The target is an HTH arsR-type domain-containing protein from Methylobacteriaceae.

Target sequence: MEPSRPFASRRLLRAIEAALGRDGSITPLSLAELPKKMGVLSQEKRFLTFTFLLHAPSALTSQEIAEAIKDQHSNVLRNLHVLTAENLLVVEQDPVTSIYRYAINRITVGQIVAYFTVT

Starting minibinder sequence: MLTIEQVAALIAMLLVPPRMAKAGGDIKAVPEIASESLKEAKEALENGDEEKLEEYEKTIKESL

Predicted complex (target, then binder):
Amino acid sequence: MEPSRPFASRRLLRAIEAALGRDGSITPLSLAELPKKMGVLSQEKRFLTFTFLLHAPSALTSQEIAEAIKDQHSNVLRNLHVLTAENLLVVEQDPVTSIYRYAINRITVGQIVAYFTVT
Amino acid sequence: MLTIEQVAALIAMLLVPPRMAKAGGDIKAVPEIASESLKEAKEALENGDEEKLEEYEKTIKESL
Repeated sequence: MEPSRPFASRRLLRAIEAALGRDGSITPLSLAELPKKMGVLSQEKRFLTFTFLLHAPSALTSQEIAEAIKDQHSNVLRNLHVLTAENLLVVEQDPVTSIYRYAINRITVGQIVAYFTVT
Repeated sequence: MLTIEQVAALIAMLLVPPRMAKAGGDIKAVPEIASESLKEAKEALENGDEEKLEEYEKTIKESL
């Protein structure tokens, strides 16, 4: 990263903090953890997967996600694995059908937001 | 310190809700809105487009 390139406006960063930090009880991520999580989220297909799930009313299967973001199922599974390994998603298995469904890890999302509200 | 790509992802994530509201709230619009928002934010940061960045700040603040 070049030191001369502009970092986002401090006002915009404070607005991001305000929008995301409404639950003030959540402890922020460490400075070592935040860049890795944001790096995973900055790749377009992982960003689309994550944001779709952020707005979904319920946990979704990999097939539902692949259809929604118009991506190959194998690519979606790979990206879901990466997001889950980074604790950005949670996965649950239906005990009757054995089908896996993915949802946002709200604790981790809150920790990202809290970083910007206390720092 | 976050890279331009990482900051763009943060900005875009916060732009999606108010843009979804203007589009009628249909979740099927999320992939297109998210993709466009990410591209816009990245370009604005790369170009140092302060007017666009101020517009994003206003939009995000108004959605709170």

All structures and binding changes described here come from computer predictions for each variant, not from measurements.

## Step 1: E5D

The E5D variant is predicted to bind about as well as the starting design, our first baseline. Binder Glu5, in helix 1, only grazes target Ser42, as does the shorter, equally acidic Asp. The pose shifts, but the mutation is not kept.

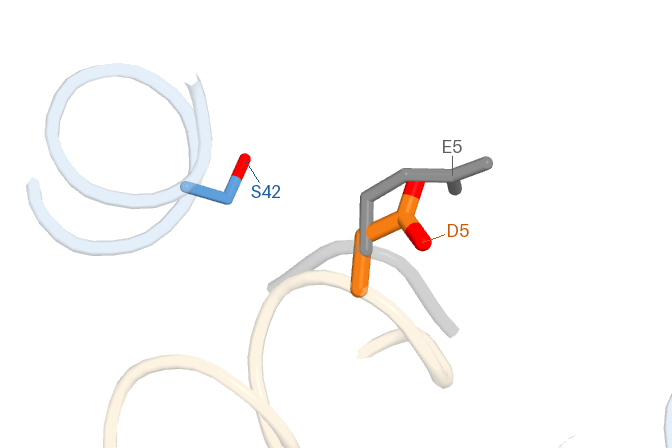
E5D near target Ser42, with the old side chain in gray, the new one in orange and target residues in blue. In every panel, a dashed line is a polar contact in that particular model; the text goes by what most predictions agree on, which may be fewer bonds.

## Step 2: V30E + E57N

V30E + E57N performs on par with the baseline in the prediction. In binder helix 2, Glu30 preserves valine's packing against target Thr51, Phe52 and His55 and adds a hydrogen bond to Thr51. In helix 3, Asn57 loses glutamate's contact with target Leu12. A gain and a loss may cancel, and neither mutation is kept.

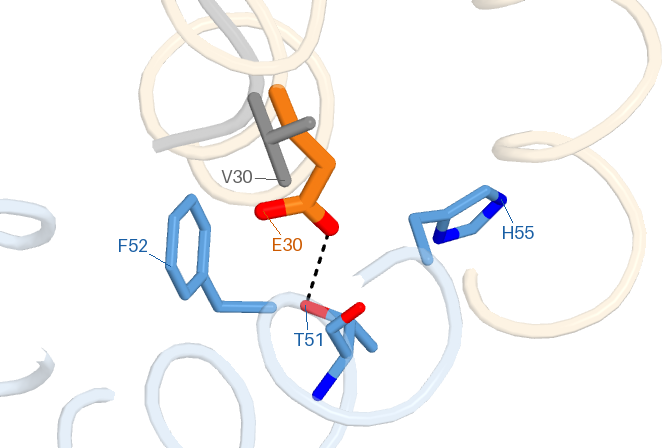
V30E beside target Thr51, Phe52 and His55.

## Step 3: L14I + A34L

With L14I + A34L, predicted recognition of the target is far poorer, and no reliable pose emerges. Binder Leu14 has no stable target contact in the baseline, whereas Ala34 rests against target Phe47 and Thr51. Leucine may be too bulky for that spot, although Ile14 could also contribute.

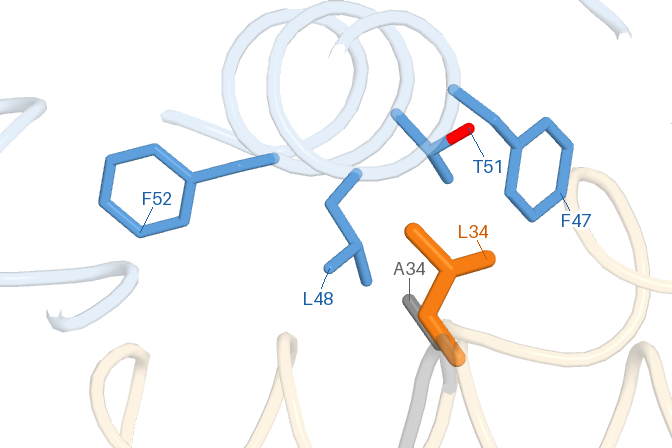
A34L among target Phe47, Leu48, Thr51 and Phe52.

## Step 4: L2Q + L53F

L2Q + L53F is expected to leave the binder less able to bind. Leu2, in the binder's N-terminal loop, lies against target Pro35; polar Gln2 gives this up and only brushes target Tyr115. In helix 3, Phe53 trades a glancing contact with target Leu12 for packing on Phe7 and Ala8. The lost hydrophobic contact may outweigh that gain, but the two effects are not separated.

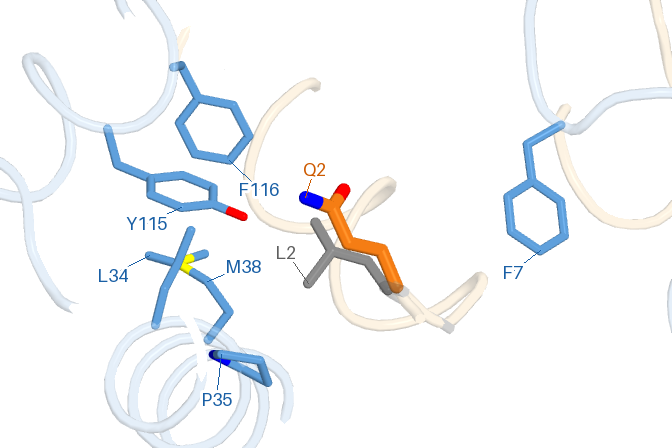
L2Q with nearby target residues, including Pro35, Met38 and Tyr115.

## Step 5: V30E + Y56F

V30E + Y56F performs better than the baseline in the prediction. Binder Glu30 again hydrogen-bonds to target Thr51 while packing on Thr51, Phe52 and His55. Phe56, in helix 3, loses tyrosine's faint contact with target Leu12. As the pose shifts, binder Met20 reaches target His55, while binder Met13 and Ile27 leave target Phe47 and Ala56, respectively.

The hydrogen bond plausibly helps, but it also forms in step 2 with no net gain, so the credit belongs to the pair. Both mutations enter the baseline.

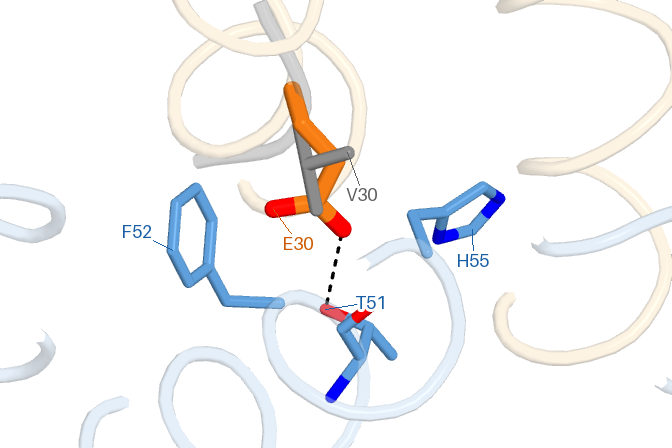
V30E beside target Thr51, Phe52 and His55, with the old binder laid onto the new pose.

## Step 6: V7R

In the V7R variant, predicted recognition improves over the baseline. Neither valine nor arginine at this helix 1 position touches the target steadily, so direct contacts do not explain the gain. The pose shifts, suggesting an indirect effect, and Arg7 is carried forward.

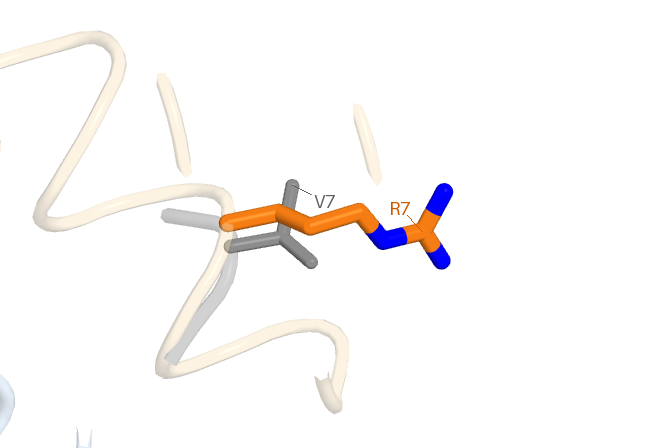
V7R, with no target residue close enough to be drawn.

## Step 7: A34S

A34S is predicted to leave the binder far less able to bind, with no dependable pose. Binder Ala34 packs on target Phe47, and serine brings a polar hydroxyl to that aromatic surface. Together with step 3, this suggests that the position needs a side chain both small and nonpolar.

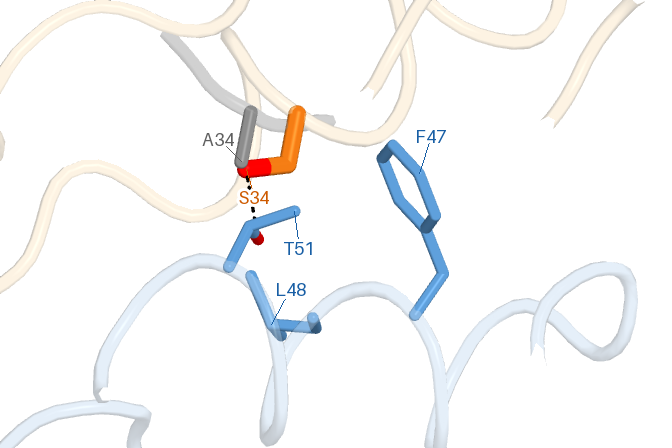
A34S near target Phe47, Leu48 and Thr51.

## Step 8: E5D + M13F

The modelled performance of E5D + M13F matches the baseline. Binder Asp5 still just grazes target Ser42. In helix 1, Met13 packs on target Phe50, and the larger Phe13 also reaches Leu54, Ile112 and Val113. Binder Val16 gains contact with target Phe47, while binder Pro17 loses target His55. The extra packing brings no net benefit, and the baseline stands.

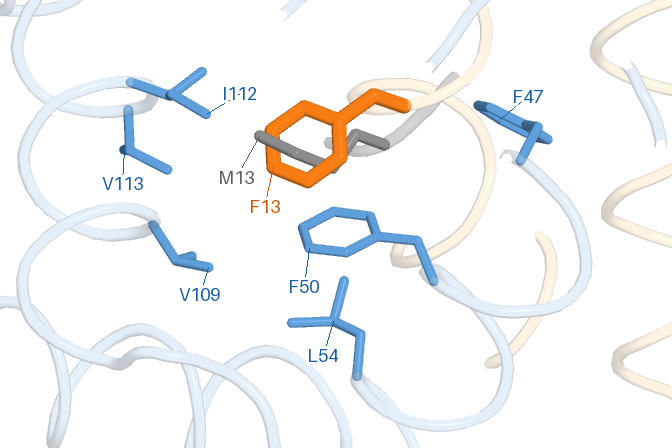
M13F among target residues including Phe50, Leu54, Ile112 and Val113.

## Step 9: P31S

With P31S, recognition is predicted to be much poorer, and the complex cannot be modelled with confidence. Pro31, in binder helix 2, sets its ring against target Phe52 and Ile69. Serine offers less nonpolar surface and frees the backbone, so it probably loses both fit and local shape.

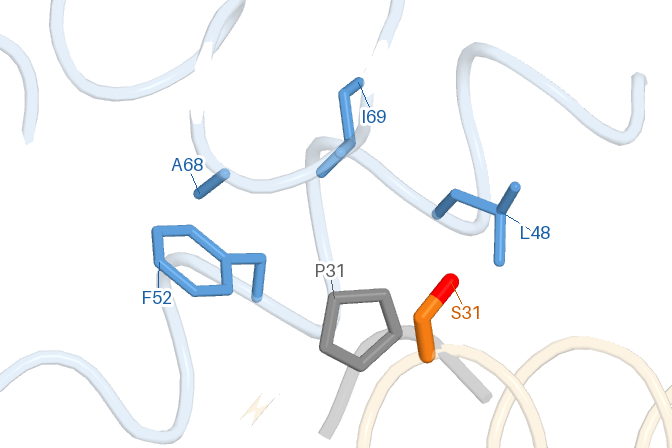
P31S near target Leu48, Phe52, Ala68 and Ile69.

## Step 10: E5D + A12V

E5D + A12V is expected to bind far less well and yields no trustworthy pose. Since Asp5 is tolerated in steps 1 and 8, suspicion falls on Val12. Binder Ala12, in helix 1, sits against target Phe47, where a branched side chain may not fit.

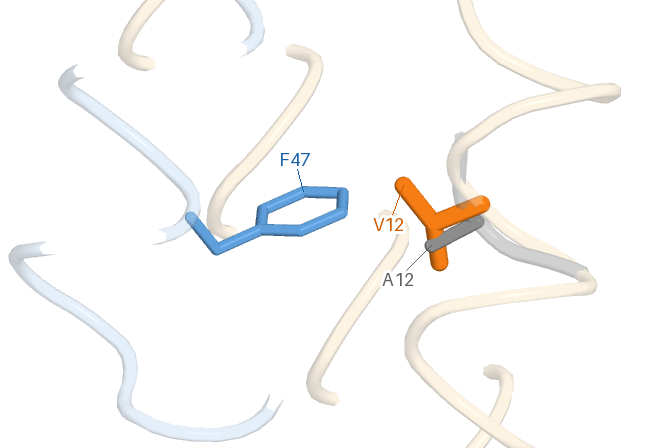
A12V beside target Phe47, with the variant laid onto the earlier design's pose.

## Step 11: A9R + M13L

A9R + M13L performs far worse than the baseline in the prediction, again without a reliable pose. In the baseline, binder Ala9 nestles against target Leu41 and Ser42, and Met13 against target Phe50. A long, charged arginine could crowd the first site. Position 13 accepts phenylalanine, which makes Arg9 the likelier cause, though leucine is not cleared.

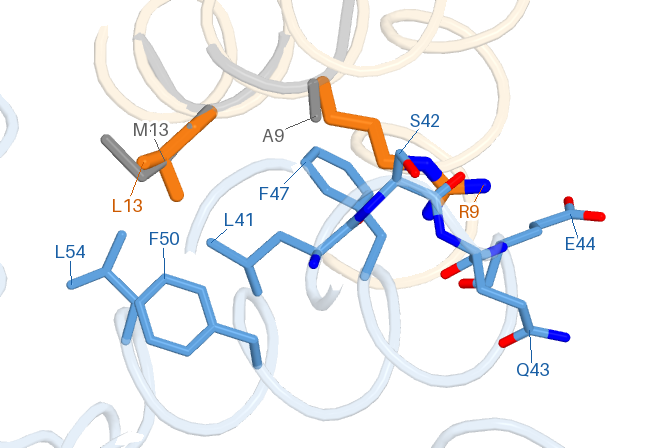
A9R + M13L near target residues including Leu41, Ser42, Phe47 and Phe50, with the variant laid onto the earlier design's pose.

## Step 12: E30F + S37T

In the E30F + S37T variant, predicted recognition falls far below the baseline. Binder Phe30 packs on target Leu48, Thr51, Phe52 and Ile69, but gives up glutamate's hydrogen bond to Thr51 and its contact with His55. The pose shifts: binder Val16 and Pro17 also leave target His55, and binder Pro31 leaves target Phe52. Position 37, in helix 2, has no stable target contact either way, so the bulky ring is the likelier source of disruption.

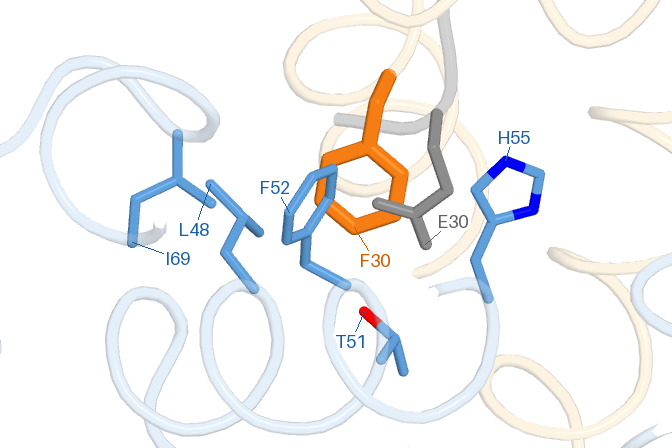
E30F among target Leu48, Thr51, Phe52, His55 and Ile69.

## Step 13: M13F

M13F alone is predicted to leave the binder about as able to bind as before. Binder Phe13 again extends beyond target Phe50 to Leu54, Ile112 and Val113, and binder Val16 gains target Phe47. This hydrophobic patch appears to have room for a ring without rewarding it, so Met13 stays.

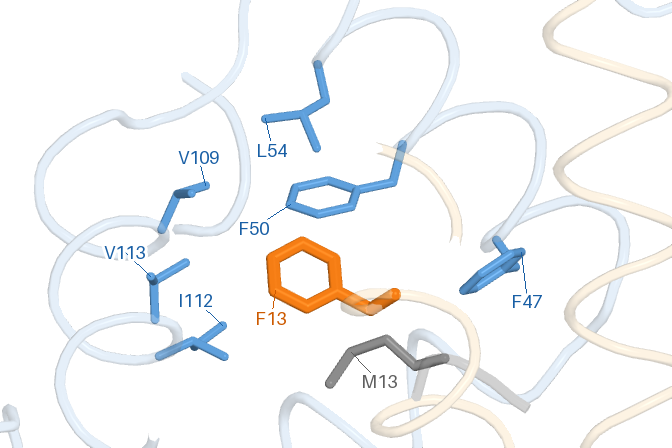
M13F facing target residues including Phe50, Leu54, Ile112 and Val113.

## Step 14: A12V + E62K

The computed performance of A12V + E62K is far worse than the baseline, with no convincing pose. Binder Glu62, in helix 3, has no stable target contact, while Ala12 packs on target Phe47. The charge reversal may matter, but a second collapse involving Val12 strengthens the inference that space beside Phe47 is tight.

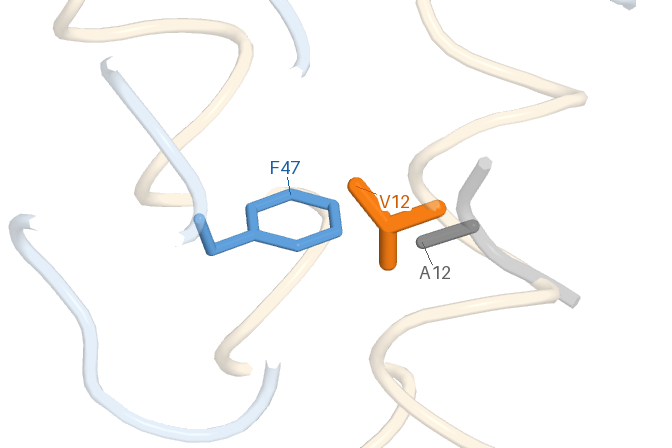
A12V next to target Phe47.

## Step 15: L14F + P31M

With L14F + P31M, predicted recognition is much poorer. Binder Leu14 now lies against target Phe116, and Phe14 adds Val113. Binder Met31 retains target Phe52 but loses proline's contact with Ile69. In the shifted pose, binder Glu30 loses its hydrogen bond to target Thr51, and binder Val16 and Pro17 leave target His55. Either mutation could be responsible, though step 9 suggests that proline's compact ring is hard to replace.

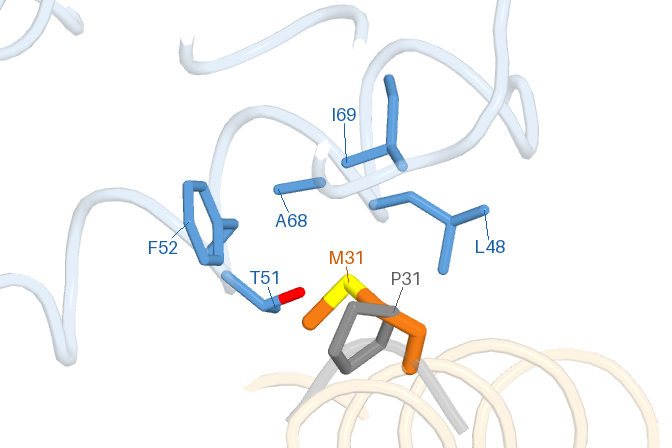
P31M near target Leu48, Thr51, Phe52, Ala68 and Ile69.

## Step 16: L10M + E30F

L10M + E30F is expected to leave the binder far less able to bind, and no pose is well defined. Met10 replaces a helix 1 leucine that packs on target Met38 and Phe116, while Phe30 removes the group that hydrogen-bonds to target Thr51. Phe30 is shared with step 12, making it the stronger suspect; the effect of Met10 remains unknown.

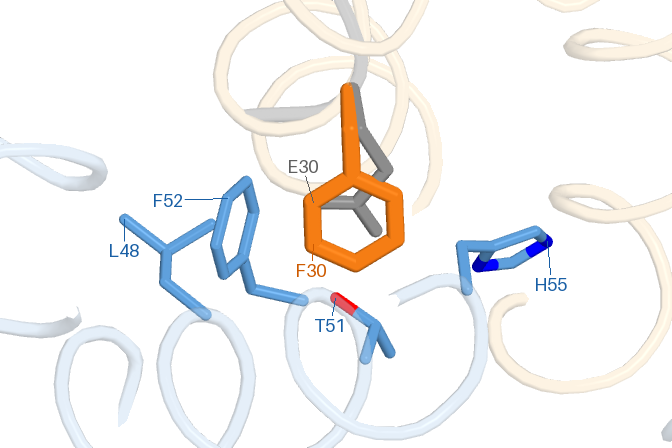
E30F near target Leu48, Thr51, Phe52 and His55, with the variant laid onto the earlier design's pose.

## Step 17: S37T + K61M

S37T + K61M performs better than the baseline in the prediction. Neither binder position 37, in helix 2, nor position 61, in helix 3, contacts the target steadily before or after, so the contacts leave this gain unexplained. Both mutations are kept. That Thr37 is tolerated here further implicates Phe30 in step 12.

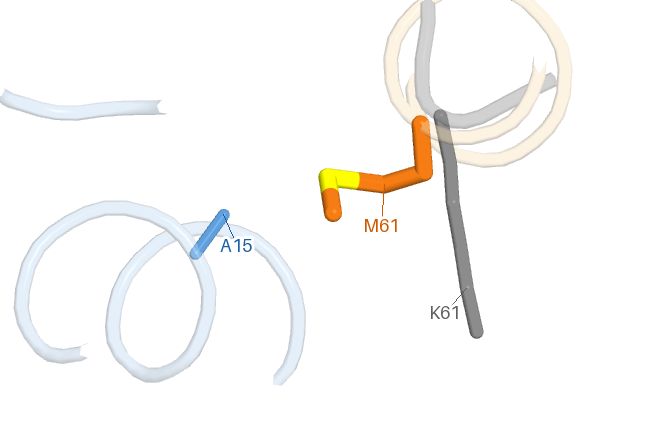
K61M near target Ala15, with the old binder laid onto the new pose.

## The final design and what the target favors

The best design combines V7R + V30E + S37T + Y56F + K61M. It has a confidently modelled interface and is predicted to bind far better than the starting design.

Final sequence: MLTIEQRAALIAMLLVPPRMAKAGGDIKAEPEIASETLKEAKEALENGDEEKLEEFEKTIMESL

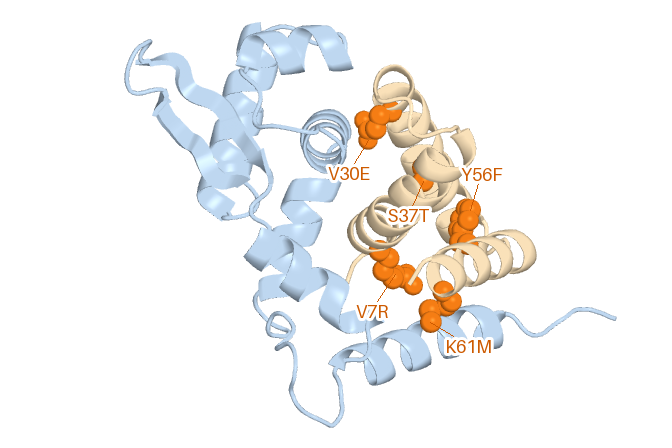
The final complex, with the target in pale blue, the binder in pale orange and the side chains that differ from the start as orange spheres.

The predictions favor a mostly hydrophobic interface carried by binder helices 1 and 2. Binder Leu2 covers target Pro35, Leu10 and Leu14 meet target Phe116, and Met13 lies against target Phe47, Phe50 and Ile112, with phenylalanine an equal alternative. Binder Val16, Pro17, Met20 and Ile27 gather around target His55, and Leu38 packs on target Glu44 and Phe47. Hydrogen bonds link binder Gln6 to the backbone of target Pro35, binder Glu30 to target Thr51, and binder Ser35 to target Glu44.

The predictions also favor keeping alanine at binder positions 12 and 34, and probably 9, and proline at 31 against target Phe52 and Ile69. They argue against added bulk at those alanines, a hydroxyl at 34 and an aromatic ring at 30. Positions without steady target contact deserve attention too, as Arg7 shows, whereas extra hydrophobic contact alone does not assure better predicted binding.